Substitutions in a minibinder designed against a hemerythrin domain protein

The target is the hemerythrin HHE cation binding domain-containing protein from Micrococcales.

Target sequence: MAAQPDATFAEYLEQVRAHRAELHESVSAVDAALVEEGDRADWLQRLRTAMVELAHDFRDHVELTERPGGLYDTVRSSANRLVPAVDRLADDHTALVEDIAVAIRRLEAMPRGDVLDEVLAQVRSELGGLVERLVRHRKRGGELVHEAFAVDLGGSG

Starting binder sequence: MSRRFSRRLRRIFERLLRRLRRDRRRGRRSEIDIRAAFALLFFRDPDDDEEVIDSRFDALRELFAR

Predicted complex (target, then binder):
Amino acid sequence: MAAQPDATFAEYLEQVRAHRAELHESVSAVDAALVEEGDRADWLQRLRTAMVELAHDFRDHVELTERPGGLYDTVRSSANRLVPAVDRLADDHTALVEDIAVAIRRLEAMPRGDVLDEVLAQVRSELGGLVERLVRHRKRGGELVHEAFAVDLGGSG
Amino acid sequence: MSRRFSRRLRRIFERLLRRLRRDRRRGRRSEIDIRAAFALLFFRDPDDDEEVIDSRFDALRELFAR
């Protein structure tokens, strides 16, 4: 419940502003690291660093969307018909958080410098799939927001 | 998100901003419209120009200025 709407909304706007670019950049950094060539140890370290940053940024995404009165609640209150779709996005959050954490633990457990080519290929494939899931997740969020507000705004004029 | 879809979201935001400004001049504030504007900024196309994005955040922030 917003008892001081101006201060509460201004704070939330700044959180949205600060976060918006960070998640996009984190996903892009992982994607870029996956296609890089060069020294294997340097590559694995850059990939691990990018994944840790992605984990932080995705946790922020989860918080901004799922907090009471946050972005998902905004959709629920505006378009009750979309509640199941919002809940599926929230369920997707749980799976993505776990899979990011598993990926980081796998990268942290890998030996420096002497990793088989087959293992590196598997890592590239699995993390590439994770990036694709994250991109699709963000696309579904945008489609949901469009569906929630296109009808309400289309009637005003 | 496709460029056609992104352009539609941009038009929705601009109509919403105009409505919020009109309401402010009339001493009204729609909480649902404000939250919709935040959602539209959060989920907007990552391919948009950062200067355009920043100007939209600034325009929305002005609605909360005293």

All structures and changes in binding described here are computational predictions, not measurements.

The binder variant Leu9Lys + Leu41Gln scores far below its parent (the best design so far, here the starting one). In the parent, Leu9 in helix 1 rests against target His146, while Leu41 in helix 2 grazes target Arg20. The variant has no reliable bound position, so its contacts are unknown. Making both side chains polar may cost nonpolar contact or weaken the binder's fold.

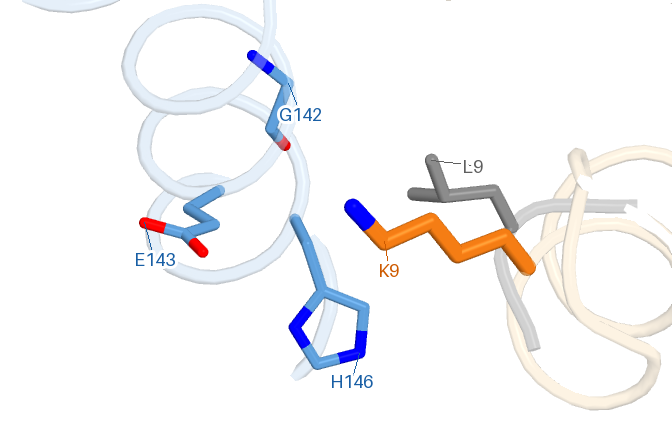
Leu9Lys overlaid on the parent's pose near target Gly142, Glu143 and His146, with the old side chain gray, the new one orange and target residues blue. Only one of the repeated predictions is pictured each time, with dashes for its possible hydrogen bonds; the description keeps to bonds found in a majority of the models.

Ile12Leu + Ile34Lys + Glu50Met gives a predicted loss. The parent's Ile12 meets target Ala150 and Leu153, its Ile34 lies against target Phe9, and its Glu50 forms a salt bridge with target Arg20. The new complex is uncertain, and with all three helices altered, no single cause can be identified.

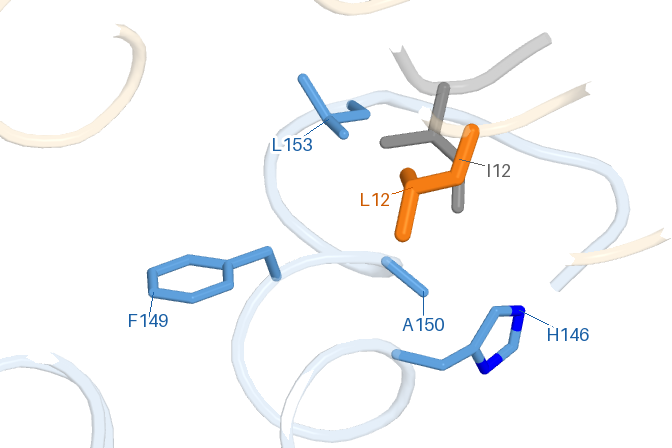
Ile12Leu with target His146, Phe149, Ala150 and Leu153.

With Phe42Glu, the modelled interaction gets weaker. Phe42 extends from helix 2 into a largely nonpolar pocket formed by target Val16, His19, Leu64, Thr65 and Leu71. The glutamate cannot be placed with confidence, but burying a charge where an aromatic ring sat is probably unfavorable.

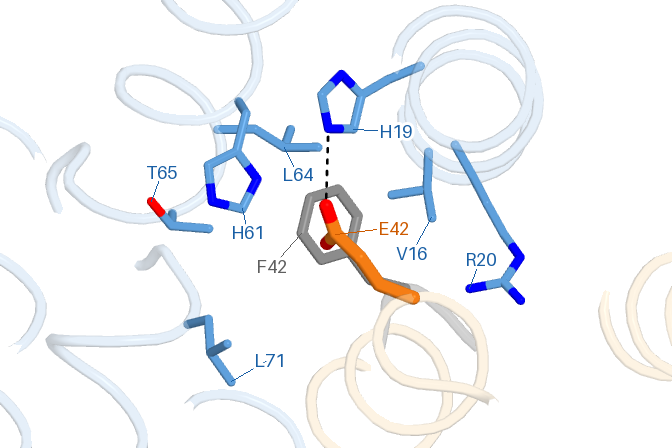
Phe42Glu with target Val16, His19, Leu64, Thr65 and Leu71.

Glu31Asp + Arg35Phe scores below the parent. In helix 2, Glu31 has no stable target partner, whereas Arg35 leans on target Phe9. A phenylalanine might seem suited to that aromatic neighbor, yet no dependable binding mode emerges, and the contacts do not explain the loss.

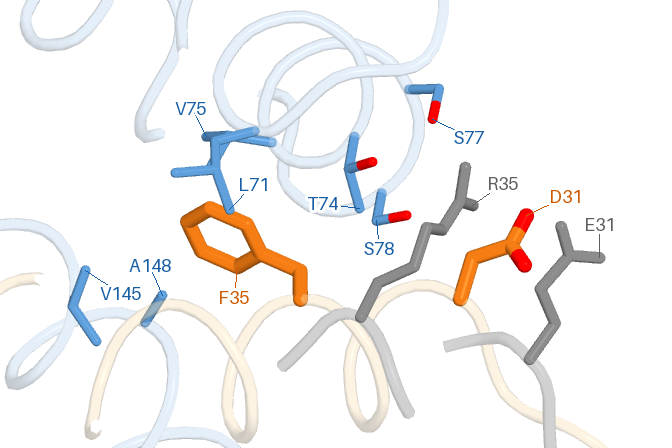
Arg35Phe and Glu31Asp with target Leu71, Thr74, Ser77 and Ser78.

Phe5Ile + Leu40Gly + Arg44His produces a large predicted loss. In the parent, Phe5 covers target Gly142, Glu143 and His146, Leu40 touches target Val145, and the loop residue Arg44 lies beside target Arg20. The variant's placement is unresolved. Glycine is a plausible contributor, since it removes a nonpolar side chain and tends to destabilize helices.

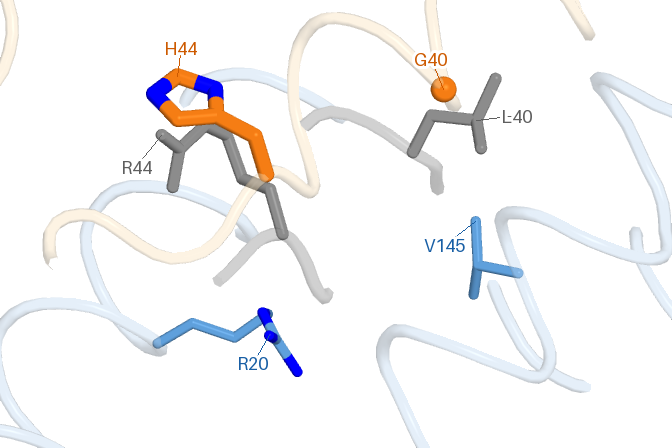
Arg44His and Leu40Gly with target Arg20 and Val145.

For Ile34Asn + Arg61Tyr, the modelled interaction is much weaker. Asparagine replaces a hydrophobic partner of target Phe9, and tyrosine cannot reproduce the salt bridge from Arg61 in helix 3 to target Glu14. Without a trustworthy structure or single substitutions, either change could be responsible.

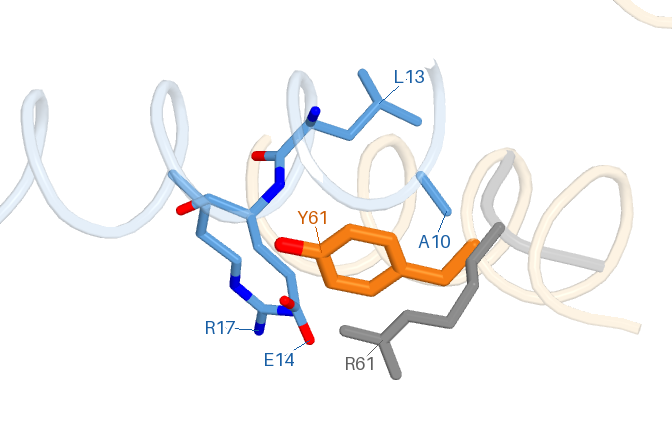
Arg61Tyr with target Ala10, Leu13, Glu14 and Arg17.

Arg8Gly + Leu40Arg scores far below the parent. It deletes a helix 1 side chain that contacts target His146 and introduces a charge where Leu40 meets target Val145. The new contacts are uncertain, but both losses involving position 40 are consistent with a need for a nonpolar side chain there.

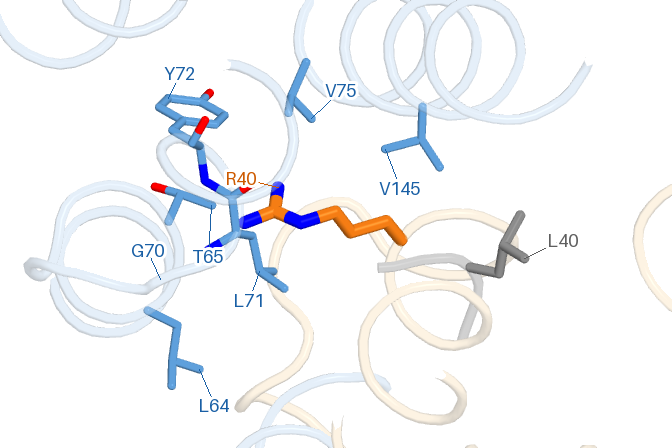
Leu40Arg overlaid on the parent's pose, with target Leu71, Val75 and Val145.

A large predicted loss follows from Arg19Asp + Arg61Asn. The parent's Arg19, in helix 1, only brushes target Asp152, Leu153 and Ser156, while its Arg61 pairs with target Glu14. Removing positive charge near these acidic residues, and adding a negative one, may be unfavorable, although the variant is too poorly positioned to confirm this.

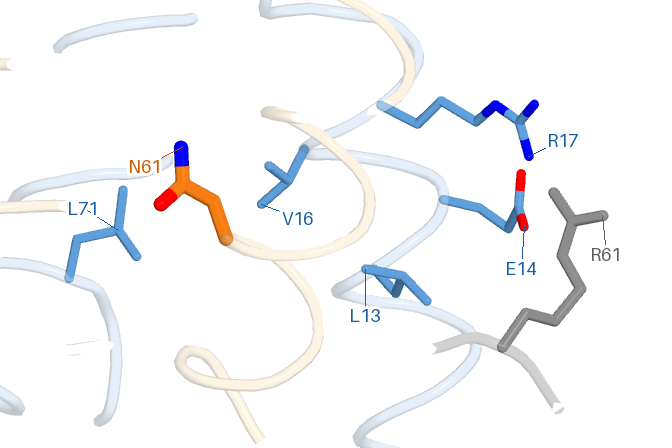
Arg61Asn overlaid on the parent's pose, with target Leu13, Glu14 and Arg17.

Phe38Met + Leu60Phe greatly weakens the modelled interaction. Phe38 in helix 2 sits against target Phe9, Tyr12 and Leu13, and Leu60 in helix 3 shares that leucine. No clear arrangement is predicted for the variant. Both replacements are hydrophobic, which suggests a problem of shape at one or both sites.

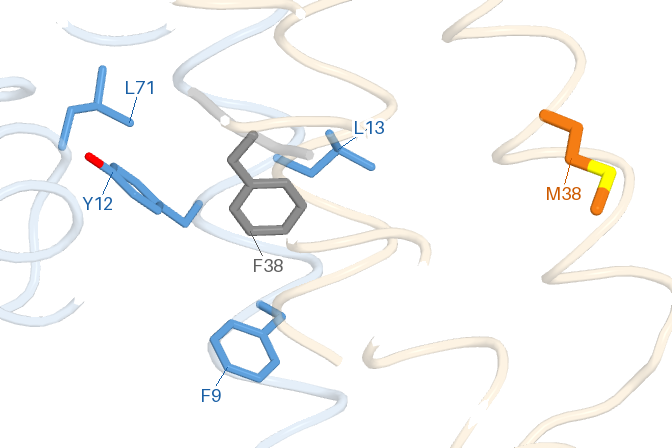
Phe38Met overlaid on the parent's pose, with target Phe9, Tyr12 and Leu13.

Ile32Ala + Ala36Glu + Phe43Tyr scores below the parent. Along helix 2, Ile32 skims target Ser78, Ala36 faces target Phe149, and Phe43 fits against target Leu71, Gly141, Gly142 and Val145. The variant's geometry is in doubt, but the added carboxylate and hydroxyl may be poor matches for these nonpolar surfaces.

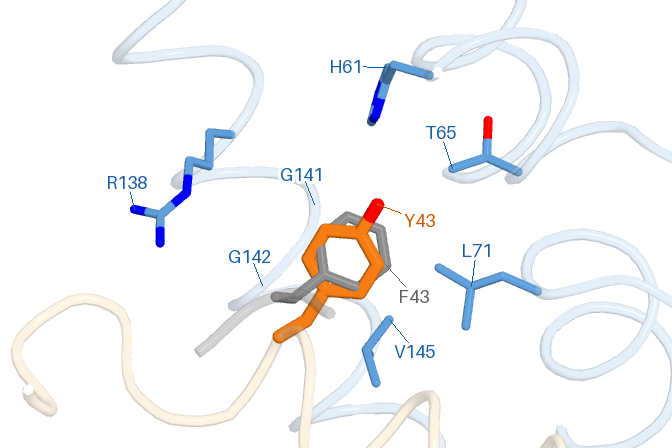
Phe43Tyr with target Leu71, Gly141, Gly142 and Val145.

Phe38Ile + Ile53Thr gives a predicted gain and becomes the parent. Ile38 keeps the contacts with target Tyr12 and Leu13 and exchanges Phe9 for Val16. In helix 3, Thr53 lacks the steady contact that isoleucine makes with target Arg20, while elsewhere binder Ile12 gains target Phe149. A branched side chain may fit position 38 better, though its effect is not isolated.

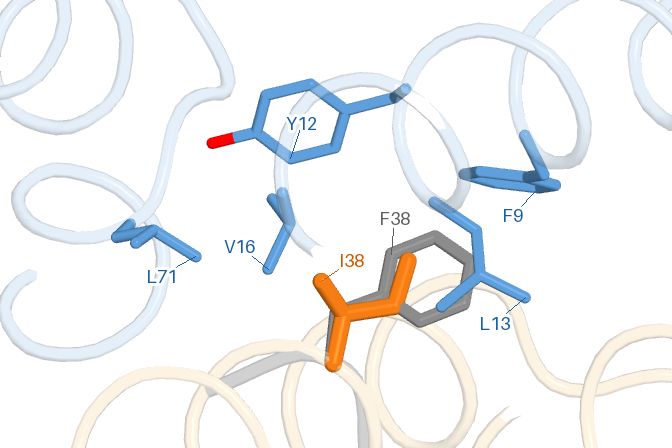
Phe38Ile with target Phe9, Tyr12, Leu13 and Val16.

Arg15His + Asp58Gly scores far below the new parent. Binder Arg15 has only marginal contact with target Leu153, but binder Asp58 forms a salt bridge with target Arg17. The variant cannot be positioned reliably. Glycine necessarily removes that ion pair and may also loosen helix 3.

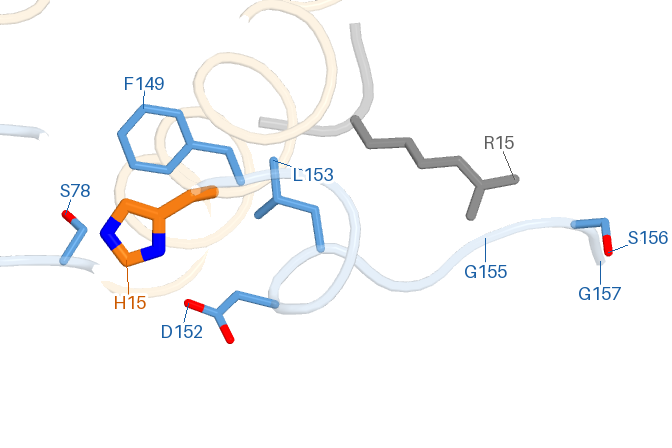
Arg15His overlaid on the parent's pose, with target Phe149, Asp152 and Leu153.

Leu9Val leaves the modelled interaction essentially unchanged and is not kept. Valine contacts target His146 as leucine does, suggesting that a smaller nonpolar side chain is sufficient here.

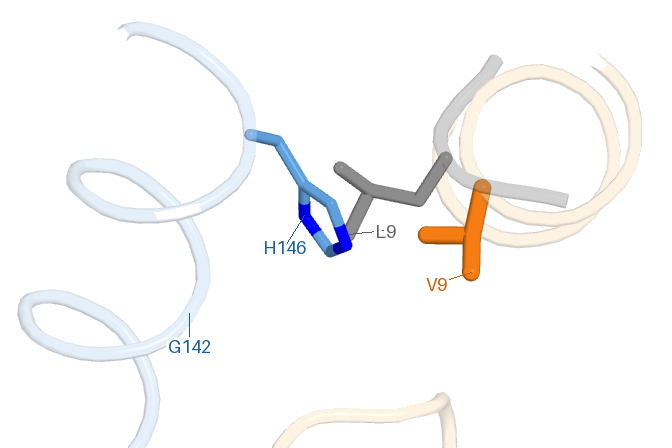
Leu9Val with target Gly142 and His146.

Phe5Gln + Arg19Pro brings a large predicted loss. The parent's Phe5 lies across target Gly142, Glu143 and His146, and its Arg19 just reaches target Leu153. The new contacts are undetermined. Glutamine offers less nonpolar surface, and proline, which cannot donate a backbone hydrogen bond, may disrupt helix 1.

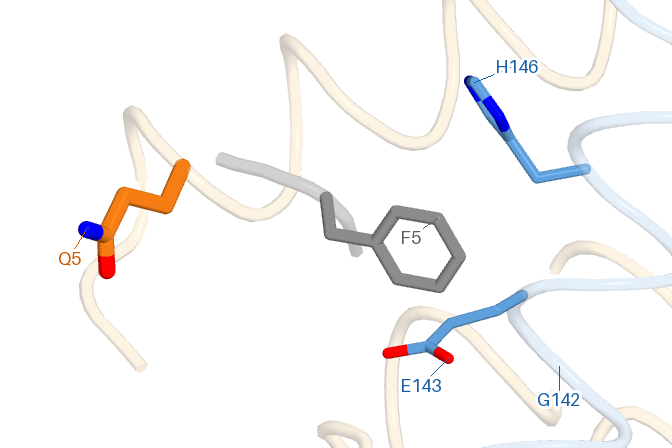
Phe5Gln overlaid on the parent's pose, with target Gly142, Glu143 and His146.

With Phe64Ile, the modelled interaction gets stronger, and the substitution is carried forward. This helix 3 position contacts target Phe9, Ala10 and Leu13 both before and after. The gain belongs to this one change, but the unchanged partners do not explain it; the smaller side chain may simply fit more comfortably.

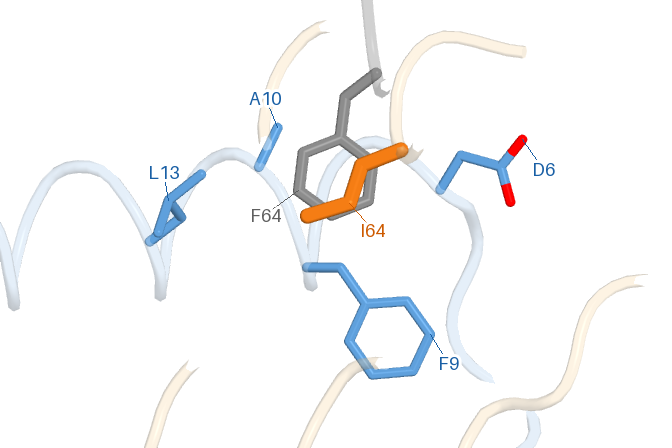
Phe64Ile with target Asp6, Phe9, Ala10 and Leu13.

Arg29His + Arg61Met scores about level with the parent, which is retained. In the binder loop, His29 replaces a salt bridge to target Asp6 with a hydrogen bond. Met61 loses the salt bridge to target Glu14 but still touches it and Leu13, and adds Ala10. Binder Arg44 also gains a backbone hydrogen bond to target Arg138. The new contacts may offset the lost ones, so neither salt bridge appears indispensable.

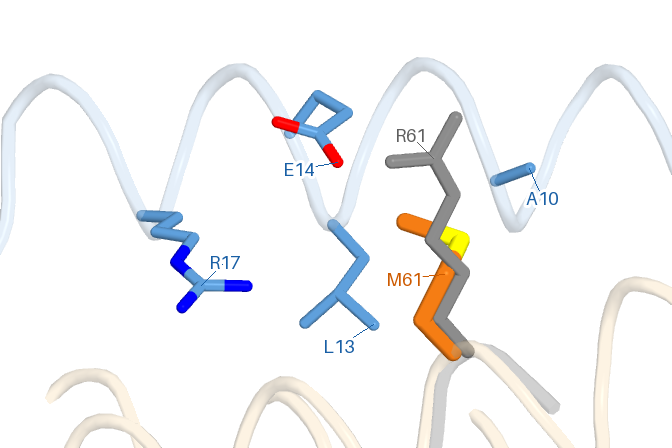
Arg61Met with target Ala10, Leu13, Glu14 and Arg17.

Leu40Val + Ser55Arg scores above the parent and replaces it. Val40 touches target Val145 more lightly than leucine does, and position 55 in helix 3 has no consistent target contact in either form. Hydrogen bonds appear from binder Arg15 to the backbone of target Phe149, and from the backbone of binder Phe42 to target Arg138. The smaller, still nonpolar valine may let the binder settle differently, but Arg55 could also contribute.

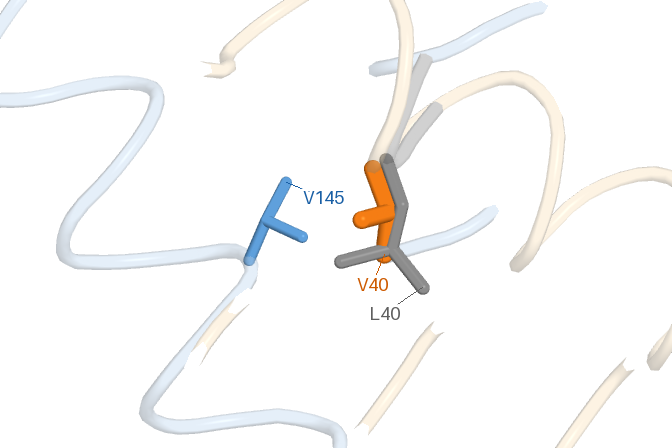
Leu40Val with target Val145.

Phe5Leu + Phe43Met + Arg44Ile yields a predicted gain and is kept. Leu5 preserves the contacts with target Gly142, Glu143 and His146, while the flexible Met43 retains target Gly141, Gly142 and Val145 and adds Leu71. Ile44 removes a positive charge beside target Arg20, and its backbone hydrogen bonds to target Arg20 and Arg138.

Nearby, binder Ala39 gains target Leu71, the backbone of binder Leu41 bonds to target Arg20, and binder Pro46 meets target Arg138, although binder Ile38 loses target Val16. Relief of charge repulsion may let the loop approach both arginines, but the three substitutions cannot be credited separately.

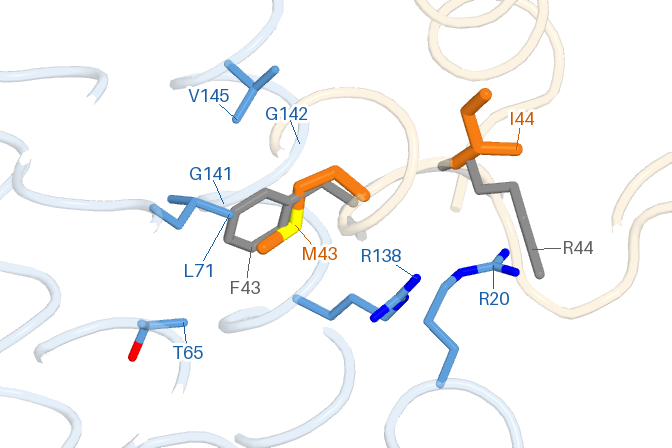
Phe43Met and Arg44Ile with target Arg20, Leu71, Arg138 and Val145.

This variant is the best overall and scores far above the starting design. It carries Phe5Leu + Phe38Ile + Leu40Val + Phe43Met + Arg44Ile + Ile53Thr + Ser55Arg + Phe64Ile.

Final binder sequence: MSRRLSRRLRRIFERLLRRLRRDRRRGRRSEIDIRAAIAVLFMIDPDDDEEVTDRRFDALRELIAR

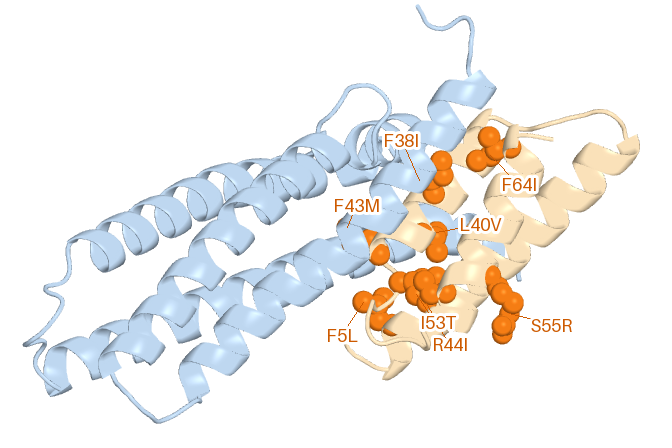
The final complex, with the target pale blue, the binder pale orange and side chains that differ from the start as orange spheres.

The predictions favor a hydrophobic interface centered on binder helix 2. Phe42 occupies the pocket around target Val16, Leu64 and Leu71, Met43 and Val40 meet target Val145, and Ile38 lies on target Tyr12 and Leu13. On one flank, nonpolar binder residues at 5, 9 and 12 cover target His146 and its neighbors. On the other, those at 34, 57, 60 and 64 cover the surface around target Phe9 and Leu13. Fit seems to matter more than bulk: four phenylalanines give way to nonaromatic side chains, though only the change at 64 is tested alone.

Around this core, the favored design offers backbone carbonyls from binder residues 41 to 45 to target Arg20 and Arg138, with an uncharged side chain at 44. It also pairs binder Asp54 and Asp58 with target Arg17. Binder position 61 accepts a long side chain, either arginine or methionine. The clearest thing to avoid is a negative charge at binder position 42. With less certainty, because the evidence comes from combined substitutions, the predictions also disfavor polar or charged residues at 5, 9, 34, 36 and 40, and glycine or proline within the helices.